Substitutions in a minibinder against a Marinilabiliaceae transmembrane protein

The target is a transmembrane protein from Marinilabiliaceae, possibly just one domain of it.

Target sequence: MLLMFVALATFKGSAQIEKHQATFIYNFTRLVQWPEFYKEPVFILGVIGSNEAITKELKSSMGDRTVAGKEIEIVEFASGADVKKCHLLFVPESKSGQLNRAVAALSNQPALIVTENQGRQPTGSVINFSIEDGKLGIRLDQELAEAKKLLVSRQLVNFSR

Starting binder: QKIPISPEVKEMIEEALELLEEAMELVENNDIDPMKLQVLQLEYMYVKSFEEREEISEDEIEDLEQQKEQDAKDLEELREEVEELQ

Computed backbone of the complex, before any changes:
Amino acid sequence: MLLMFVALATFKGSAQIEKHQATFIYNFTRLVQWPEFYKEPVFILGVIGSNEAITKELKSSMGDRTVAGKEIEIVEFASGADVKKCHLLFVPESKSGQLNRAVAALSNQPALIVTENQGRQPTGSVINFSIEDGKLGIRLDQELAEAKKLLVSRQLVNFSR
Amino acid sequence: QKIPISPEVKEMIEEALELLEEAMELVENNDIDPMKLQVLQLEYMYVKSFEEREEISEDEIEDLEQQKEQDAKDLEELREEVEELQ
């Protein structure tokens, strides 16, 4: 019993970061508004990677939810160069090297690029996750959001300070 | 497609806030997870923003319904987690 409790606690602790990130990402989808010209029949949530833990958490936590009345399509892109139209693109820290290619592939499209990067927010990222003293740091590039024509709610701006 | 906020929607907003307040109290008082507290605070700010509104869309009502249902599930899980810590 004791060894099983330790293993479960360790496993649960490791999976909690992705669960929290998935829940934050869902909240970003309802605290950011996209331009009307960028609409699609579904809300497209992209992840760079293959079989990523965050993708499983997103599907688990968002599978039955909607964004502005639209179903959520969760898609993985194997590399930054494979990125196609999406409303939100999540770039895991392990895929940080793909960010520049993803930014180029999206060009001037108003995609909300969300990164996971310890330290400085990478160029092209609108929202960055980091871990500081056991807390999830959220940083928002409000100027880039405005340049991309993404309308960020006051609630998200205030939270990210 | 916005409609005036009905008494039913106002009650739903109040119920969602109460669930979130209890969840935040459990997380904070038991030092469960500071990241969970941050998520709950953001969700609280989102739901709270509707209190000052006069109008709401059908999509926003559906979103609040989903939020309240999820909050009830989350709160039950937190209660169980707190019991296991004791």

Nothing here is measured: every structure and every effect on binding is a model's prediction.

Round 1. The binder takes glutamate in place of Asp33, glycine in place of Glu43, alanine in place of Asp63 and isoleucine in place of Glu77. Asp33 hydrogen-bonds to the target's His20, while Asp63 hydrogen-bonds to its Tyr26 and forms a salt bridge with its Arg30. The set is predicted to be neutral and is not kept. Those bonds disappear, but binder Met35 and Met45 gain hydrophobic contacts, which may compensate.

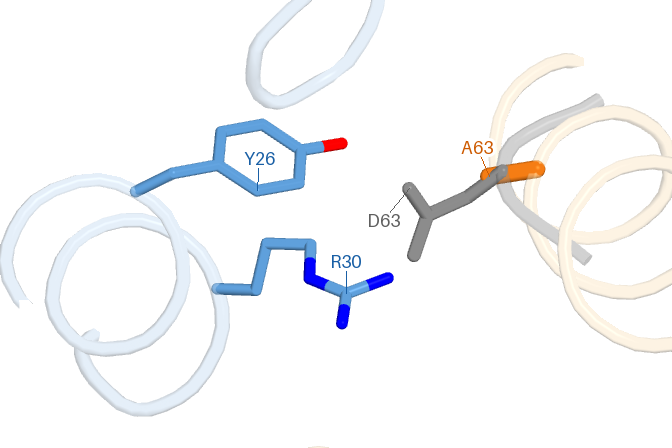
Alanine in place of Asp63 near target Tyr26 and Arg30, with the old side chain gray, the new one orange and the target's residues blue. The close-ups each come from a single predicted structure, whose polar contacts are dashed; the discussion ignores those that don't recur across predictions.

Round 2. Proline goes in place of Lys36, which rests on target His20, and glutamine in place of Glu43, which grazes target Thr23, Asn27 and Arg30. Computed binding goes down, so the starting design stays. Contacts change little. Proline may strain the second helix, or losing a negative charge near Arg30 may matter, although round 1 tolerates that loss.

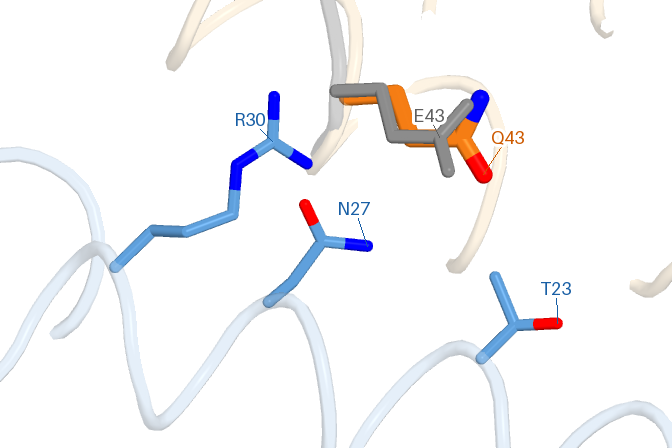
Glutamine in place of Glu43, with target Thr23, Asn27 and Arg30.

Round 3. This variant has aspartate in place of Leu42 and phenylalanine in place of Glu62. Leu42 nestles among the target's Phe24, Asn27, Leu31 and Phe159; Glu62 has no lasting contact. It is predicted to bind far more weakly, with no reliable placement on the target. Burying a charge in that largely hydrophobic patch is the likely cost.

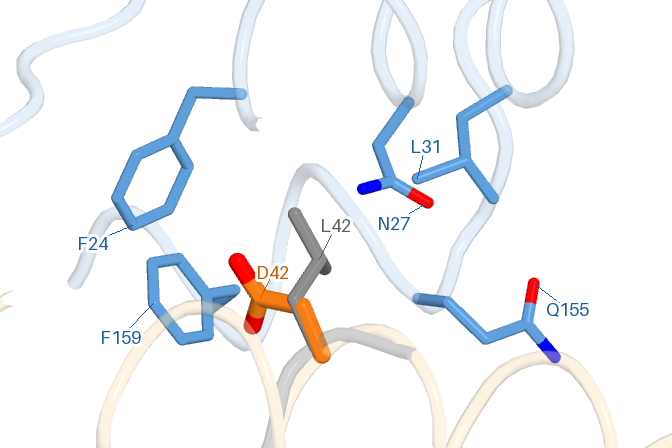
Aspartate in place of Leu42, overlaid on the working design's pose, with target Phe24, Leu31 and Phe159.

Round 4. The substitutions are tyrosine in place of Asp33, glutamine in place of Leu42, leucine in place of Tyr46 and glutamate in place of Asp63. Tyr46 lies against target Arg30 and Leu31, and the others make the contacts already described. The variant comes out far behind in the prediction, again without a trustworthy pose. Even an uncharged polar residue may be unwelcome at 42, though the other changes could contribute.

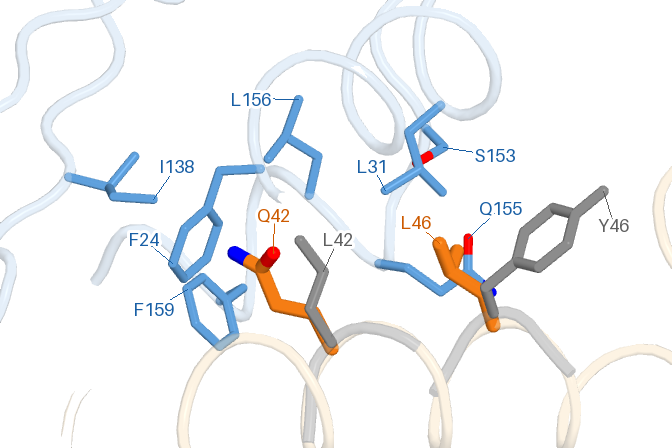
Glutamine in place of Leu42 and leucine in place of Tyr46, overlaid on the working design's pose, with target Phe24, Leu31 and Phe159.

Round 5. Glutamate returns in place of Asp33, with alanine in place of Pro34, lysine in place of Gln66 and serine in place of Glu77. Pro34 touches the target's Lys135, and Gln66 its Arg65. The combination is predicted to be strongly deleterious, and its pose is uncertain. Since round 1 tolerates Glu33, suspicion falls on losing proline at the start of the second helix, or on setting lysine beside a like-charged arginine.

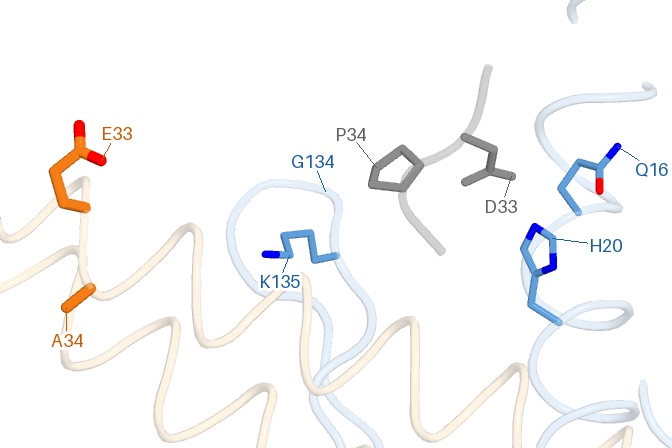
Glutamate in place of Asp33 and alanine in place of Pro34, overlaid on the working design's pose, with target His20 and Lys135.

Round 6. Arginine goes in place of Lys36, beside target His20, and alanine in place of Tyr46, over target Arg30 and Leu31. The pair is predicted to strengthen binding and becomes the working design. The binder shifts: Arg36 has no steady partner, Ala46 meets target Asn27 and Arg30, and binder Met45 reaches target Leu31 and Leu156. Removing the bulky ring plausibly lets the helix settle closer, though neither substitution is tried alone.

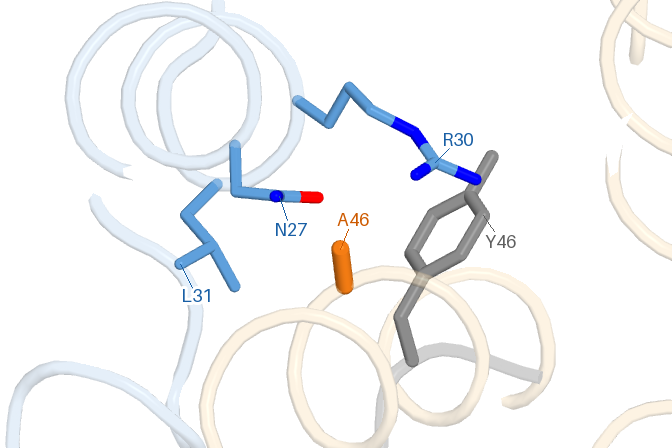
Alanine in place of Tyr46, with target Asn27, Arg30 and Leu31.

Round 7. The working design receives arginine in place of Gln38, glutamine in place of Leu42, arginine in place of Glu52 and alanine in place of Asp63. On the target, Gln38 hydrogen-bonds to the Leu136 backbone, Glu52 to Ser153 and the Arg154 backbone, and Asp63 to Thr66; Leu42 contacts Phe24, Asn27 and Phe28. Computed binding goes down sharply, and no dependable pose emerges. Polarity at 42 is again a suspect, as are arginines introduced near the target's Lys135 and Arg154.

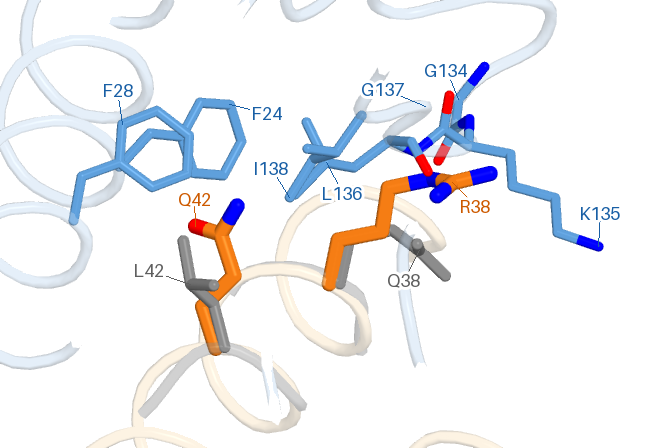
Glutamine in place of Leu42 and arginine in place of Gln38, overlaid on the working design's pose, with target Phe24, Phe28, Lys135 and Leu136.

Round 8. Here the binder has isoleucine in place of Met24, tryptophan in place of Ala46 and leucine in place of Gln70. Only Ala46 has steady contacts, with target Asn27 and Arg30. The prediction puts this variant far behind. Trp46 covers target Arg30 and Leu31 much as tyrosine does, and binder Met45 loses target Leu31 and Leu156. This fits the idea that a large ring at 46 props the helix away.

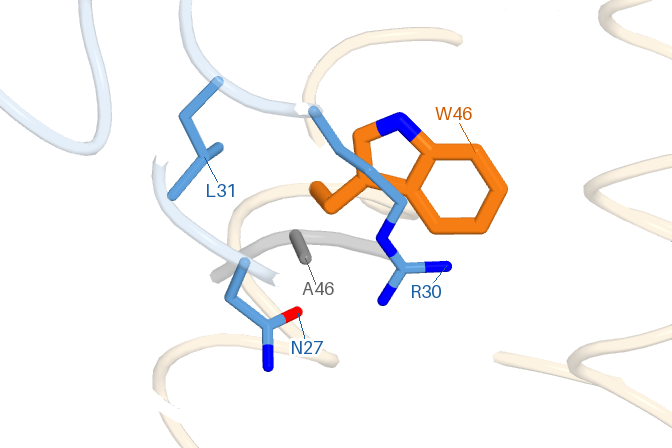
Tryptophan in place of Ala46, with target Asn27, Arg30 and Leu31.

Round 9. Glutamate is tried in place of Lys48, which leans on target Gln155, along with leucine in place of Gln70. Together they are predicted to weaken binding greatly. Glu48 gains a salt bridge to target Arg154 and a hydrogen bond to Gln155, yet binder Met45 loses the same packing as in round 8. The exposed polar bonds may not repay that loss, or the cause may be Leu70, which both rounds share.

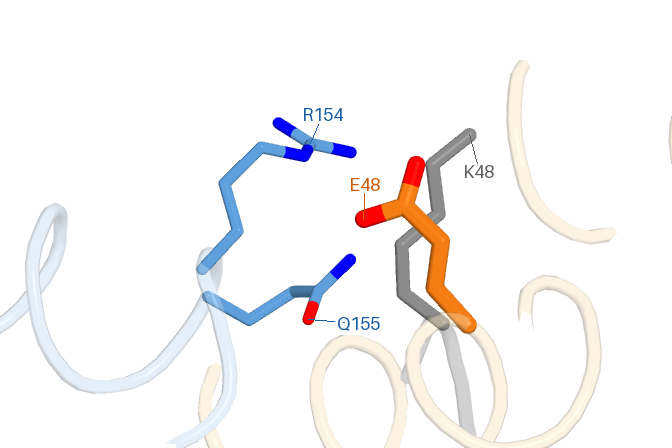
Glutamate in place of Lys48, with target Arg154 and Gln155.

Round 10. Isoleucine goes in place of Leu42, against target Phe24, Asn27 and Phe28, and alanine in place of Ser49, which skims target Arg30, Leu31, Ser153 and Gln155. The variant is predicted to bind much more weakly. Ile42 trades Phe28 for Leu31 and Phe159, Ala49 touches Gln155, and binder Met35 slips off target Ile131 and Gly134. These modest rearrangements do not explain so large a drop.

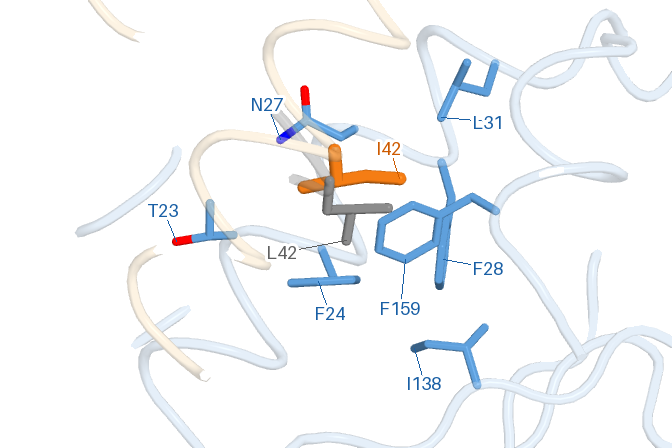
Isoleucine in place of Leu42, with target Phe24, Asn27, Phe28, Leu31 and Phe159.

Round 11. This round puts leucine in place of Pro34, tryptophan in place of Glu43, asparagine in place of Ser49 and glutamine in place of Phe50. All the old residues touch the target only lightly. The set is predicted to be highly deleterious. Each newcomer makes firmer contact, including a hydrogen bond from Gln50 to target Arg30, but binder Glu52 loses its bonds to target Ser153 and Arg154. Added bulk may crowd the interface, and Pro34 is missing, as in round 5.

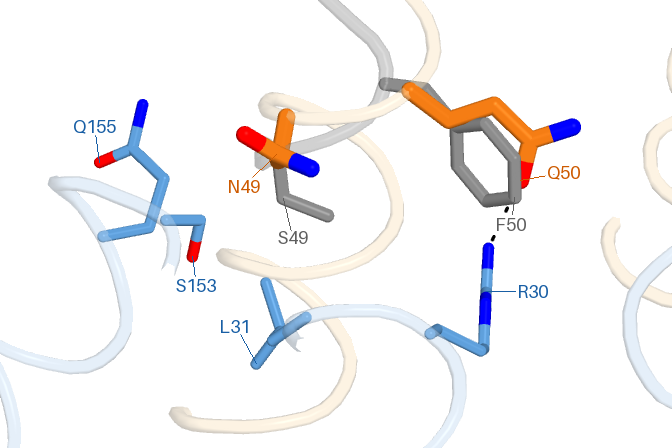
Asparagine in place of Ser49 and glutamine in place of Phe50, with target Arg30, Leu31, Ser153 and Gln155.

Round 12. The binder takes glutamate in place of Arg36, valine in place of Glu43 and alanine in place of Ser49, none of which holds the target firmly. Computed binding goes up, and all three substitutions enter the working design. Glu36 hydrogen-bonds to target Gln16 and His20, Val43 meets target Leu2, and binder Glu52 forms a salt bridge with target Arg154. Ala49 stays peripheral, so the new partners at 36 and 43 are likelier sources of the gain.

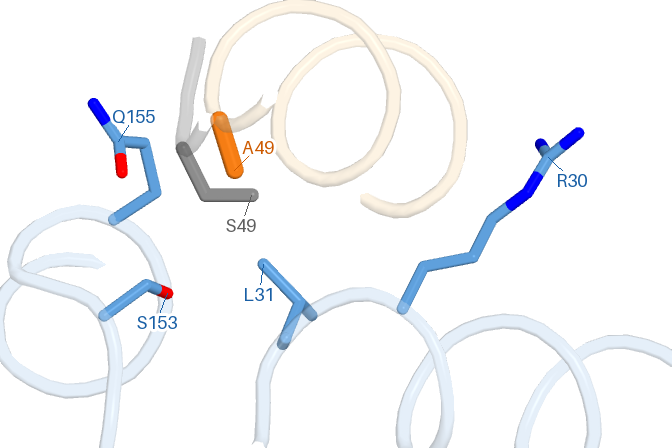
Alanine in place of Ser49, with target Arg30, Leu31, Ser153 and Gln155.

Round 13. Arginine returns in place of Glu36, with glutamate in place of Asp74 and tyrosine in place of Glu77. Besides the Glu36 bonds, this alters a residue, Asp74, that hydrogen-bonds to the backbone of target Met1 and Leu3. The result is far behind in the prediction. The pose moves, and none of the new side chains finds a lasting partner. Losing the hydrogen bonds at 36 and 74 together probably contributes.

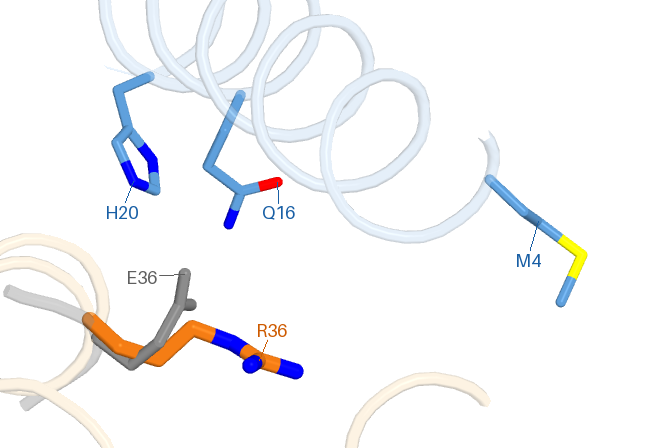
Arginine in place of Glu36, with target Met4, Gln16 and His20.

Round 14. Isoleucine goes in place of Val43, which contacts target Leu2, and methionine in place of Leu85, which contacts target Leu8. Computed binding is essentially unchanged, and the working design stands. Ile43 rests on target Thr23 instead, while Met85 only brushes Leu8. Both positions seem to tolerate a similar hydrophobic residue.

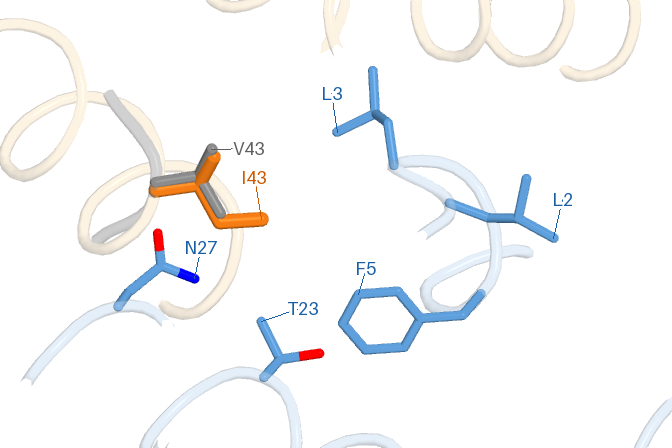
Isoleucine in place of Val43, with target Leu2, Leu3 and Thr23.

Round 15. The variant carries valine in place of Ala49, lightly touching target Gln155 and its surroundings, and lysine in place of Asp71, which lies on target Leu3. It is predicted to bind more weakly. Val49 presses on Gln155, and Lys71 makes no steady contact. Valine's branching suits a helix less well than alanine, and lysine adds positive charge near a basic target face; either could be responsible.

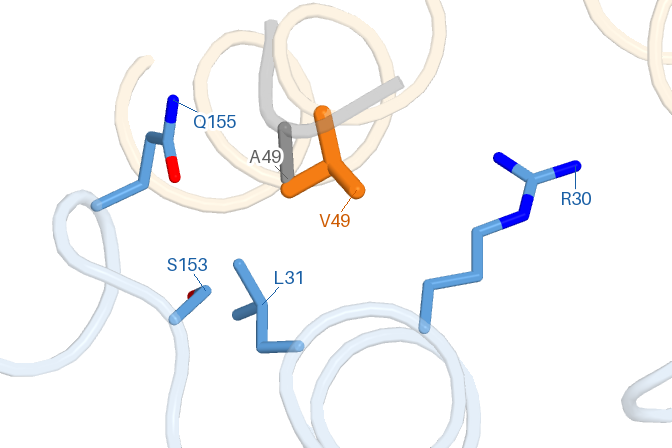
Valine in place of Ala49, with target Arg30, Leu31, Ser153 and Gln155.

Round 16. The changes are alanine in place of Ile32, lysine in place of Arg53, isoleucine in place of Leu64 and valine in place of Asp71. Ile32 packs against the target's Ala7 and Leu8, and Asp71 against its Leu3; the other two graze its Arg30. The set is predicted to weaken binding substantially. The binder shifts, Ala32 moves to target Thr10, Val71 loses Leu3, and binder Asp63 exchanges its bonds to target Thr66 for Tyr26 and Arg65. Reduced hydrophobic packing at 32 is one possible cause.

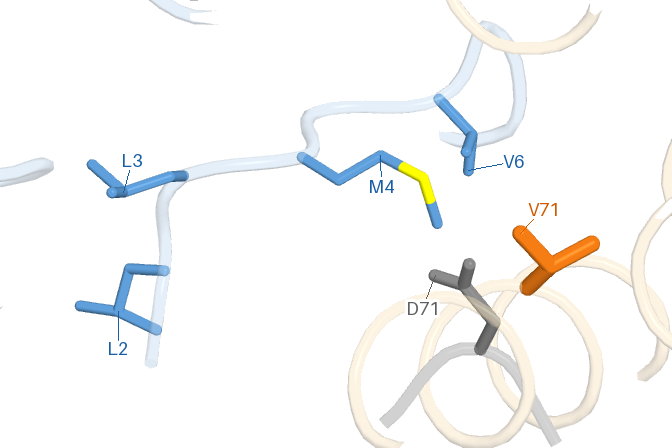
Valine in place of Asp71, with target Leu2, Leu3, Met4 and Val6.

Round 17. Serine goes in place of Val39, glutamate in place of Gln41, isoleucine in place of Leu42 and glutamate in place of Gln67. On the target, Val39 contacts His20 and Phe24, Gln41 skims Phe159, Leu42 fills the patch around Phe24, and Gln67 hydrogen-bonds to Arg30. The combination is predicted to be beneficial and is kept. In a shifted pose, Ser39 hydrogen-bonds to His20, Glu41 packs against Phe159, and Glu67 forms salt bridges with target Arg30 and Arg65. Ile42 has the same partners as in round 10, so its value appears to depend on context, perhaps on these new polar bonds.

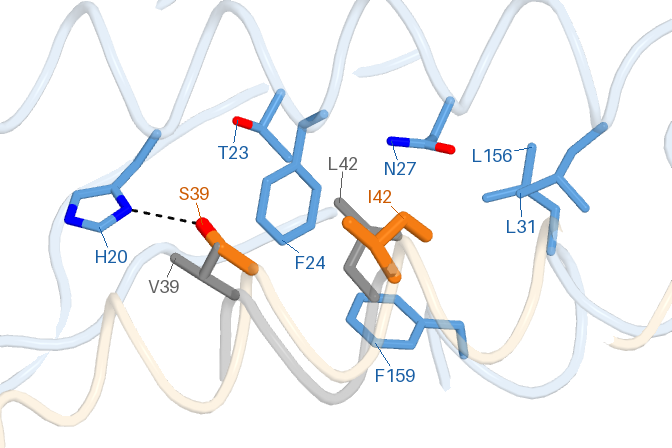
Isoleucine in place of Leu42 and serine in place of Val39, with target His20, Phe24, Leu31 and Phe159.

The best design combines rounds 6, 12 and 17, carrying Glu36, Ser39, Glu41, Ile42, Val43, Ala46, Ala49 and Glu67. It is predicted to bind far more tightly than the start, with a confidently modelled interface.

Final binder: QKIPISPEVKEMIEEALELLEEAMELVENNDIDPMELQSLEIVYMAVKAFEEREEISEDEIEDLEQEKEQDAKDLEELREEVEELQ

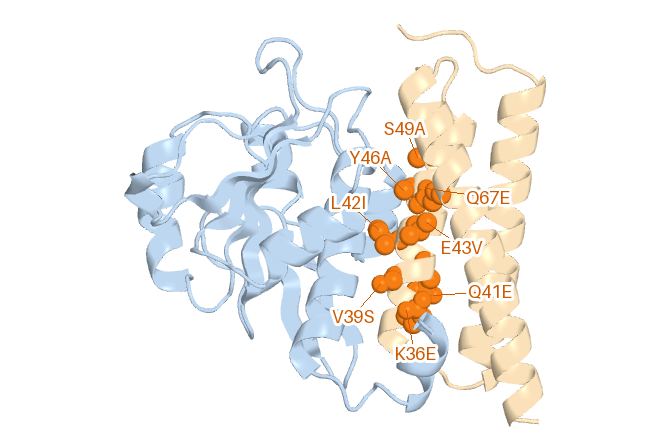
The final complex, with the target pale blue, the binder pale orange and side chains that differ from the start as orange spheres.

The predictions favor a binder whose second helix lies close along the target, with leucine or, in suitable company, isoleucine at 42 against target Phe24, Leu31 and Phe159. Alanine suits positions 46 and 49, and a modest hydrophobic residue suits 43. Binder Pro34, Met35 and Gln38 hold the region around target Lys135, with Gln38 bonding to the Leu136 backbone, while Glu36 and Ser39 offer polar partners to target His20. Acidic residues line the edges: binder Glu52 pairs with target Arg154, Asp63 with Thr66, and Glu67 with Arg30 and Arg65.

The predictions disfavor polar or charged residues at 42, large rings at 46, replacement of Pro34, and new positive charges beside the target's arginines and lysines. An extra salt bridge does not by itself ensure a computed gain. Because every round changes several residues, these preferences are inferred from combinations.